The binder covered a patch of a YHS domain-containing (seleno)protein from Marinobacter where loops and helices present aromatic, aliphatic and charged side chains, along with exposed backbone. Every structure described here, and every gain, loss or tie in binding, came from computation rather than experiment.

The target sequence: MGVTWRFASAENRAKFETNPEAYAPVYGGYCAWAVSQGYLAKGDPKHWTVRDGKLYLNYNQDIQDRWLADTENFIRLGNENWPAVLER

The starting design, a 93-residue minibinder: DEKQFYIEQSEEAIEILRELISEEEFSEEAVRELRRRFRFLRKAAEKYGAESALDDISEEQVRKVNSLDELKQYAELILIIAEKILEKIKALQ

Here is the predicted structure of the unmutated complex.
């Protein structure tokens, strides 16, 4: 258990040290689904997803499930709203 | 199911609006918070068929708030709206 976790963690660390933005959640750590809808809600680190080398957080399990059901669309909408949603 | 998200965000909006009603100084941060909570409530109203709660208030009116008296006035109005929207959400299946 401990050795396996260390090796997996070390590999993940090495992989993401060449792309440090992969450790920082997109959208400032706000809920990715909420950003896609044009507003801000906290992201919960327990509800993370890595997709295409980017870390997304969501508000709770129900929202994460919703986001995962149409991820490409919600990412597109979120990217359209970010970062302008911060000043709205 | 998104219902719990909308309930909790509506409850947070209500809490924040009550804080804004008690503000003793005008600030840009307070106005941004008012706008963010109103925008959320517009989305919630559209989502849950409560658009009538918004009949006499617009995002442009809220955006133009520029004094402490206006901030409090709109926070009070939007608080009433938020309570109606929250009740609507809780009543739906």
């Amino acid at each position: 258990m401990g050795v396996t976790w260390r090796f997996a963690s070390a590999e993940n660390r090495a992989k993401f040290e060449t792309n440090p933005e992969a450790y920082a959640p997109v959208y400032g750590g706000y809920c990715a689904w909420a950003v896609s809808q044009g507003y801000l809600a906290k992201g919960d680190p327990k509800h993370w997803t890595v997709r295409d080398g980017k870390l997304y957080l969501n508000y709770n399990q129900d929202i994460q499930d919703r986001w995962l059901a149409d991820t490409e669309n919600f990412i597109r909408l979120g990217n359209e709203n970010w970062p302008a949603v911060l000043e709205r | 199911d998104e219902k719990q998200f909308y309930i909790e965000q509506s409850e947070e909006a209500i809490e924040i609006l009550r804080e804004l009603i008690s503000e003793e100084e005008f600030s840009e941060e307070a106005v941004r918070e008012l706008r963010r909570r109103f925008r959320f409530l517009r989305k919630a109203a559209e989502k849950y068929g409560a658009e009538s709660a918004l009949d006499d208030i617009s995002e442009e009116q809220v955006r133009k708030v520029n004094s402490l008296d206006e901030l409090k006035q709109y926070a009070e109005l939007i608080l009433i709206i938020a309570e109606k929207i929250l009740e609507k959400i809780k009543a739906l299946q």

From the binder's first helix, F5 lay among the target's W33, Y39, A41, Y59 and I63, flanked by E2, which formed a salt bridge with target R66, and E8, which hydrogen-bonded to target Y59. From the second helix, F40 and K43 rested against target Y39. Each variant was built on and compared with the best design so far, called the reference. Mutations always refer to the binder.

The first variant combined F26Y, in a loop with no steady target contact, and R39A, which removed an arginine that lay against target R88 and hydrogen-bonded to its backbone. As a consequence, predicted binding worsened. The variant could not be placed reliably on the target. Alanine has no side-chain donor, so the lost hydrogen bond may have mattered, although F26Y could also have contributed.

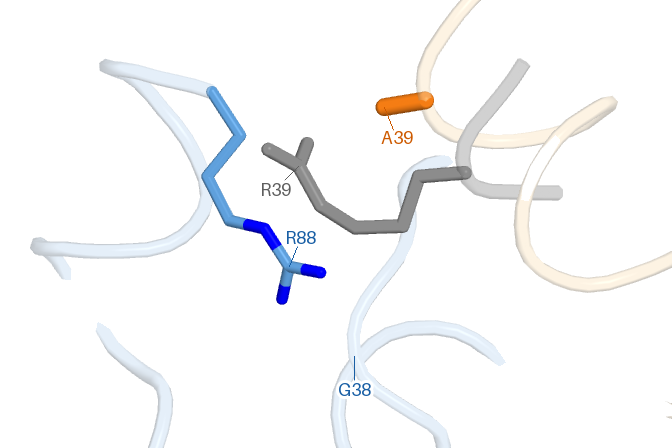
R39A beside target G38 and R88, with the old side chain in gray, the new one in orange and target residues in blue. The close-ups each come from a single predicted structure, whose polar contacts are dashed; the description keeps to bonds found in a majority of the models.

D1R, Q9Y and R35W replaced residues that only grazed the target: D1 at D62, Q9 at L40, A41 and Y59, and R35 at R88. These mutations were predicted to leave the binder holding less tightly. No dependable pose emerged, so it was unclear whether the added bulk or the altered charge was responsible.

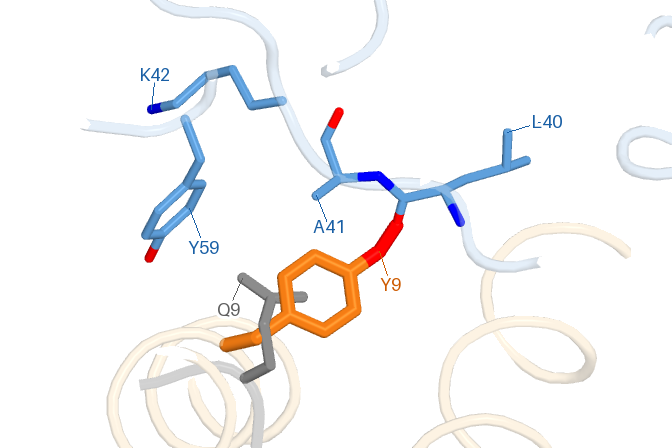
Q9Y with target L40, A41, K42 and Y59.

Y6F was paired with Q9W. Y6 had packed against target W33 and hydrogen-bonded to target Y39, while Q9 made only glancing contacts. Versus the reference, the pair was predicted to bind worse. Its position on the target was uncertain. Phenylalanine lacks the hydrogen-bonding hydroxyl, and tryptophan may have been too large for position 9.

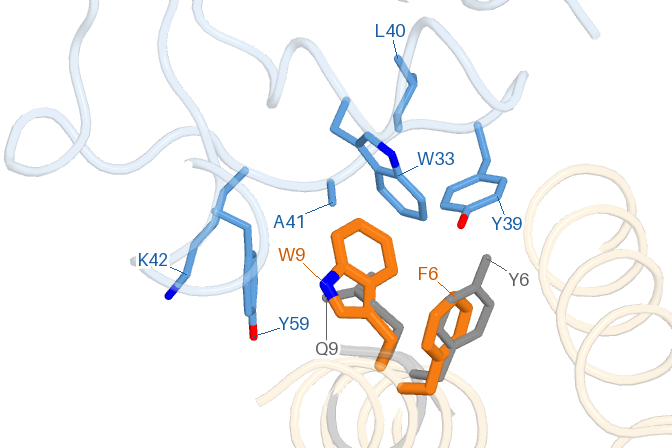
Q9W and Y6F laid onto the reference pose, near target W33, Y39, A41 and Y59.

E8R, R32H and R36Y came next. E8 had both packed on and hydrogen-bonded to target Y59, R32 had no steady partner, and R36 brushed target L40 and R88. According to the structural model, the mutations decreased binding. No convincing complex formed. Trading glutamate, a hydrogen-bond acceptor, for arginine, a donor, was one plausible cause.

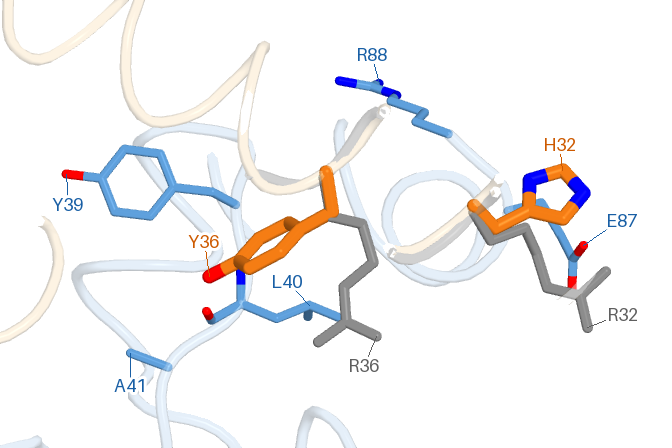
R36Y and R32H laid onto the reference pose, near target L40, E87 and R88.

E8V, Q9S and F40Q altered the partner of target Y59, its lightly engaged neighbour, and a ring resting on target Y39. The expected effect was that binding got weaker. The binding mode was unresolved, but valine cannot reproduce the hydrogen bond of E8, and glutamine offers less nonpolar surface than phenylalanine.

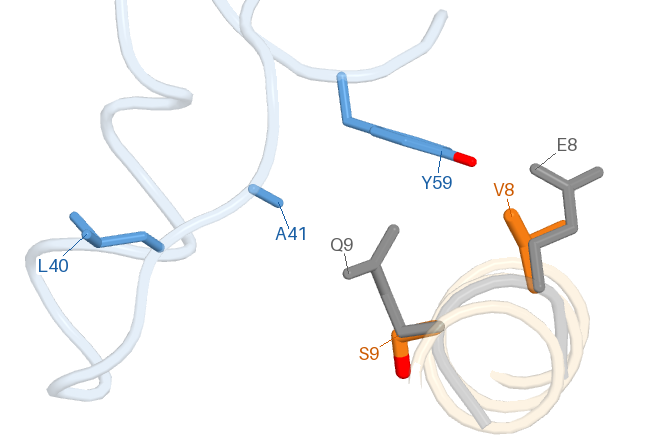
E8V and Q9S laid onto the reference pose, near target L40, A41 and Y59.

D1Y, R36N and R39K changed two residues at the fringe, near target D62 and L40, and the arginine bonded to the backbone of target R88. For this combination, predicted binding improved greatly, and it became the reference. Y1 packed on and hydrogen-bonded to target R66. N36 settled against target L40 and bonded to its backbone, while K39 reached the backbone of target V85 as well as R88. Binder R35 gained a bond to the backbone of target E87, although E2 lost its packing on target W33 and Y6 its bond to target Y39. The added backbone bonds may have anchored the second helix, but no mutation could be credited alone.

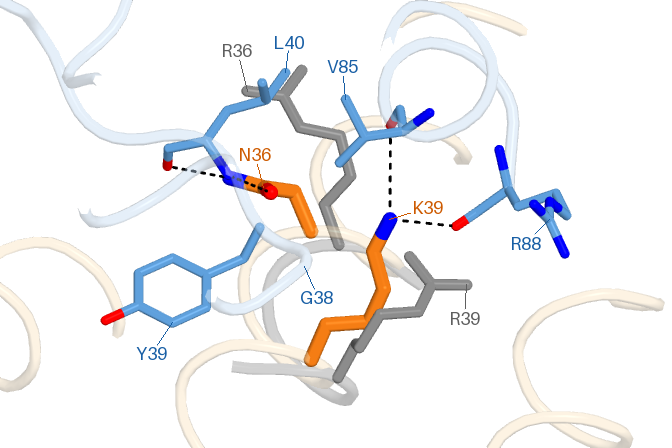
R39K and R36N with target G38, Y39, L40, V85 and R88.

F5V, R32A and K43N shortened the ring in the target's hydrophobic cluster, an arginine now salt-bridged to target E87, and the lysine lying on target Y39. They were expected to leave the binder attached far less tightly. No trustworthy pose was found. Valine would fill much less of the cluster, and alanine could not keep the salt bridge.

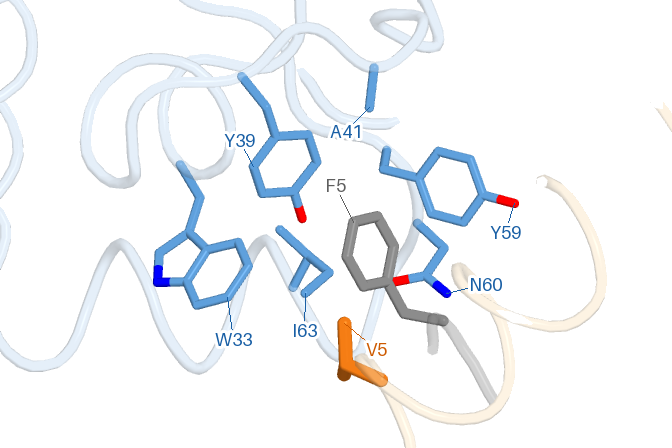
F5V among target W33, Y39, A41, Y59 and I63.

Y1I and E8N replaced the residues hydrogen-bonded to target R66 and Y59, respectively. Compared with the reference, this variant was expected to bind far worse. It had no well-defined placement. Isoleucine has no polar group to offer R66, and the shorter, neutral asparagine may have served Y59 poorly.

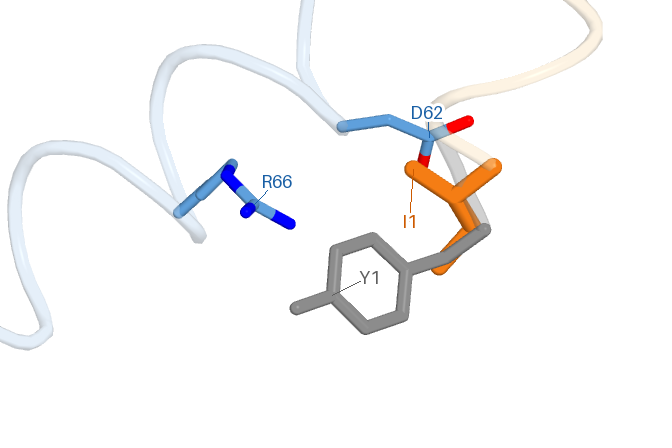
Y1I near target D62 and R66.

Q9M, made alone, replaced a glutamine that scarcely reached target A41 and Y59. In the structural model it increased binding, and it was carried forward. M9 packed against target Y39 and A41. A flexible, nonpolar side chain probably suited this edge of the hydrophobic cluster better than an amide, which is costly to strip of water.

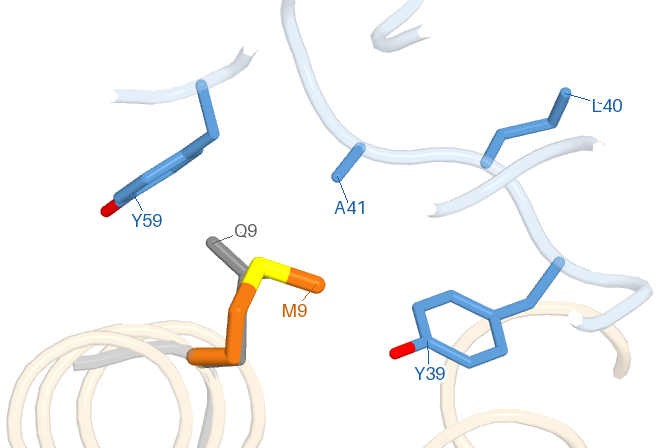
Q9M with target Y39, L40, A41 and Y59.

Y1L and E8K followed. In the new reference, Y1 only skimmed target D62, while E8 still bonded to and packed on target Y59. The effect was that predicted binding became much weaker. L1 packed on D62 and M9 gained contact with Y59, but K8 hardly touched that tyrosine and binder F5 lost its packing on target A41. Losing the glutamate's hydrogen bond was a reasonable explanation, though it was not isolated.

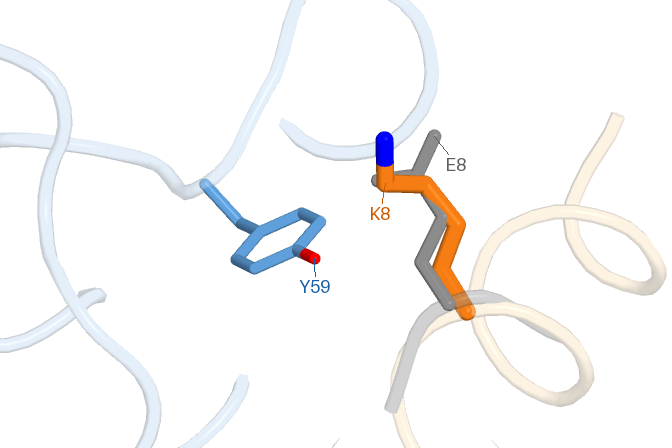
E8K beside target Y59.

F5Y, E8V and K43M changed the ring in the cluster, the glutamate at target Y59 and the lysine on target Y39. Here the computed binding worsened sharply. With no credible pose to inspect, the cause stayed open, although this was another loss in which E8 had been replaced.

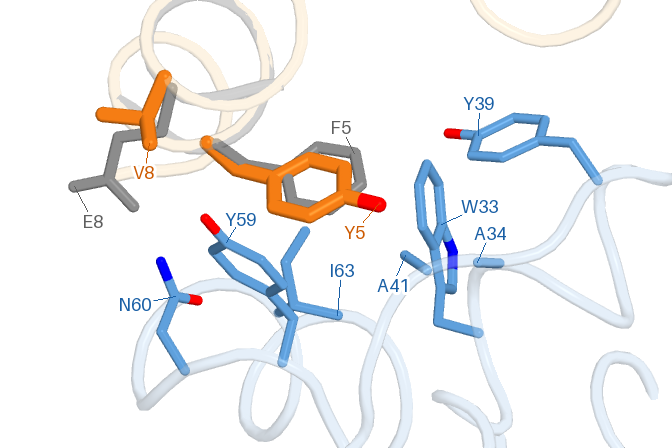
F5Y and E8V laid onto the reference pose, near target W33, Y39, Y59 and I63.

Y6K, M9L and N36V replaced a tyrosine now loosely touching target W33 and Y39, the methionine on target Y39 and A41, and the asparagine bonded to target L40. The binder was predicted to hold much less tightly as a result. Its pose was undetermined. Valine could not supply the asparagine's hydrogen bond, and branched leucine may have fitted less easily than methionine.

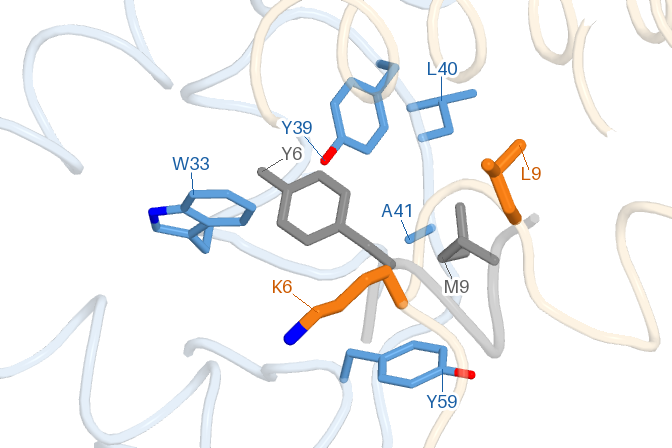
M9L and Y6K laid onto the reference pose, near target W33, Y39 and A41.

Y1N and I85V involved the terminal tyrosine, in slight contact with target D62, and a residue of the binder's fifth helix with no steady target contact. Against the reference, this variant was predicted to bind better, and both mutations were kept. N1 remained just as loosely engaged, and binder V85 stayed off the interface, so the contacts did not explain the gain.

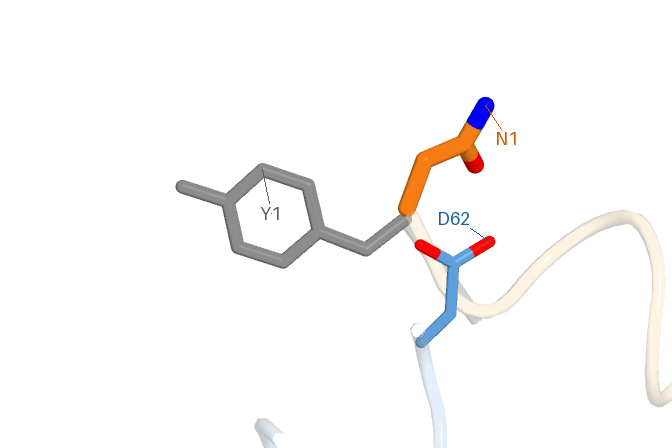
Y1N near target D62.

L77K changed another fifth-helix residue without a lasting target partner. According to the model, binding was essentially unaffected, and the reference stood. The lysine also made no steady contact, consistent with a position away from the interface.

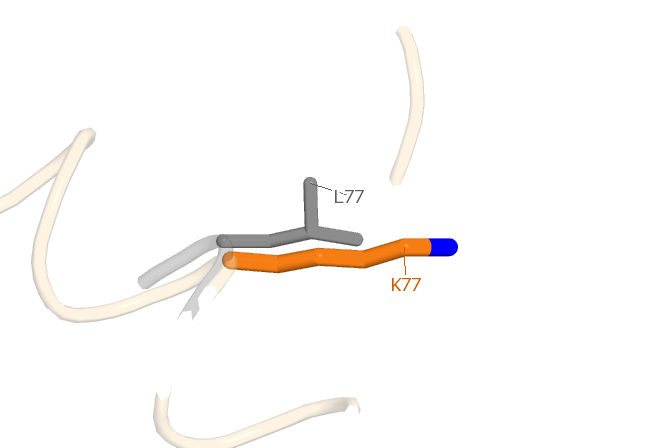
L77K, with no target residue close enough to be drawn.

Y6F, this time alone, removed the hydroxyl from a ring that lightly touched target W33 and Y39. Modelled binding became neither stronger nor weaker, and the mutation was not kept. F6 packed on W33 without evident benefit. The hydroxyl seemed dispensable here, which cast suspicion on Q9W in the earlier pair, although Y6 had still been hydrogen-bonded in that background.

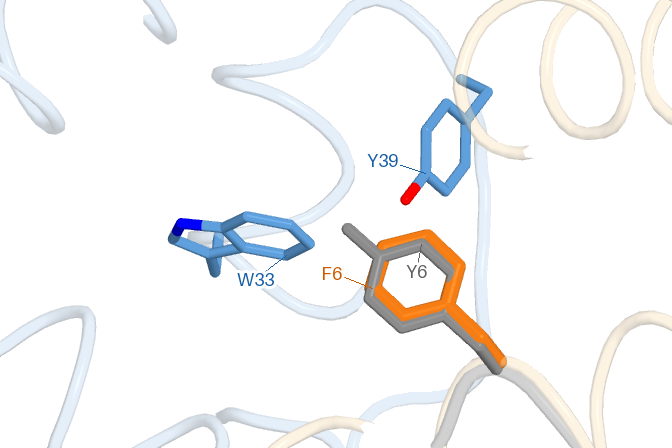
Y6F with target W33 and Y39.

F5Y, also alone, added a hydroxyl to the ring lying among target W33, Y39, A41, Y59 and I63. Predicted binding held about level, and the reference was retained. Y5 gained a hydrogen bond to Y39 but lost its packing on A41, while binder E8 stopped packing on Y59. These changes may have cancelled out. The tie also suggested that E8V or K43M had driven the earlier loss involving F5Y.

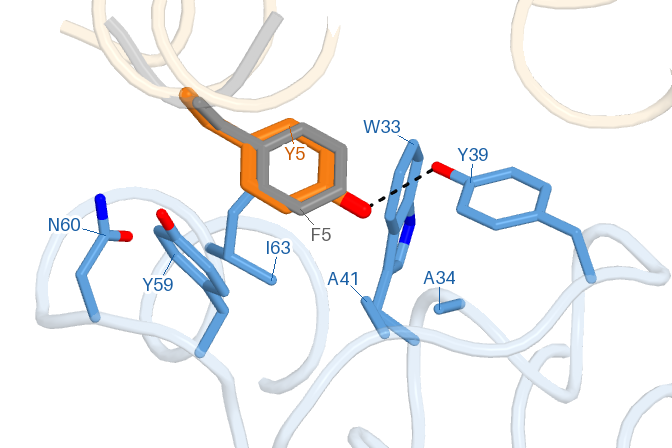
F5Y among target W33, Y39, A41, Y59 and I63.

N1D, N36Q and I78L changed the residue grazing target D62, the asparagine bonded to the backbone of target L40, and a fifth-helix residue off the interface. They were predicted to leave the binder gripping far less tightly. D1 and L78 gained no contacts. Q36 still packed on L40, but its hydrogen bond moved to the backbone of target V85. Binder R35 lost its bond to target E87 and E8 its packing on target Y59, although Y6 regained its bond to target Y39. The longer amide may have disturbed the second helix's fit, and D1 may have been repelled by target D62.

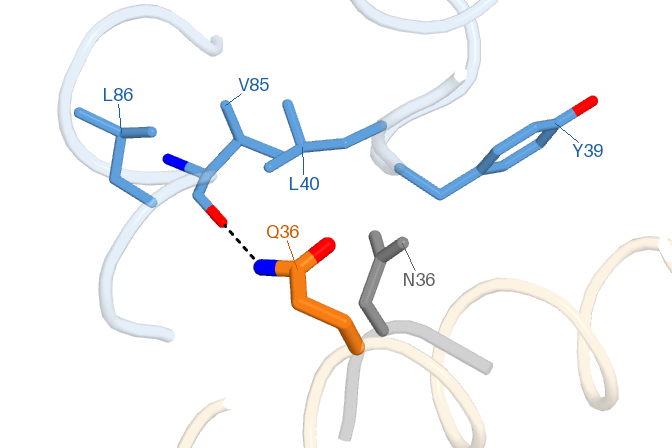
N36Q with target Y39, L40, V85 and L86.

E2D shortened the acid that formed a salt bridge with target R66. Versus the reference, it was predicted to bind about equally well and was not adopted. D2 kept the salt bridge and packed on R66, while binder K47 came close to that like-charged arginine. Either acid appeared able to serve.

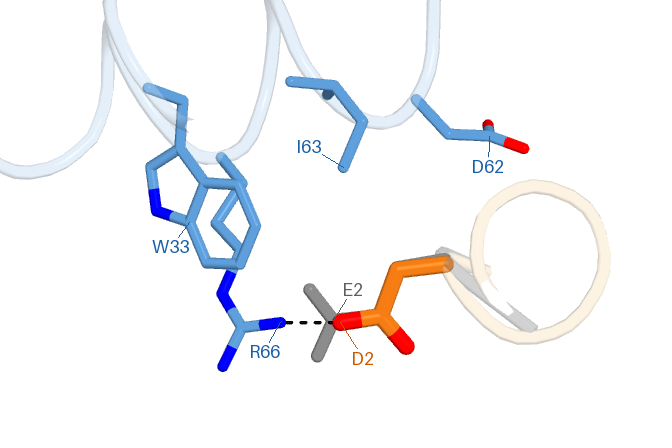
E2D with target W33, D62, I63 and R66.

The best design overall was the reference reached with Y1N and I85V. It differed from the start by D1N, Q9M, R36N, R39K and I85V, had a confidently modelled interface, and was predicted to bind far better.

The final sequence: NEKQFYIEMSEEAIEILRELISEEEFSEEAVRELRNRFKFLRKAAEKYGAESALDDISEEQVRKVNSLDELKQYAELILIIAEKVLEKIKALQ

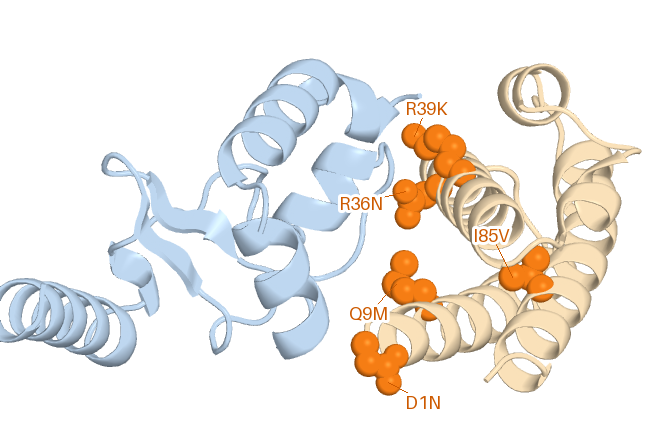
The whole final complex, with the target in pale blue, the binder in pale orange and side chains that differ from the start as orange spheres.

For this target, the predictions favored an aromatic ring, phenylalanine or tyrosine, at binder position 5 to fill the cluster of W33, Y39, Y59 and I63. They favored methionine at position 9 against target Y39 and A41, the only gain traced to a single mutation, with binder F40 and K43 also covering Y39. Around this core, the preferred design had glutamate at position 8 for target Y59, an acid at position 2 for target R66, and arginine at position 32 for target E87. Along the second helix, R35, N36 and K39 supplied hydrogen bonds to the target backbone at E87, L40 and R88, respectively.

The predictions argued against replacing binder E8 or N36, shrinking F5, truncating position 39 or placing a large ring at position 9. Those changes were only tried alongside other mutations, so each is a caution rather than an isolated effect.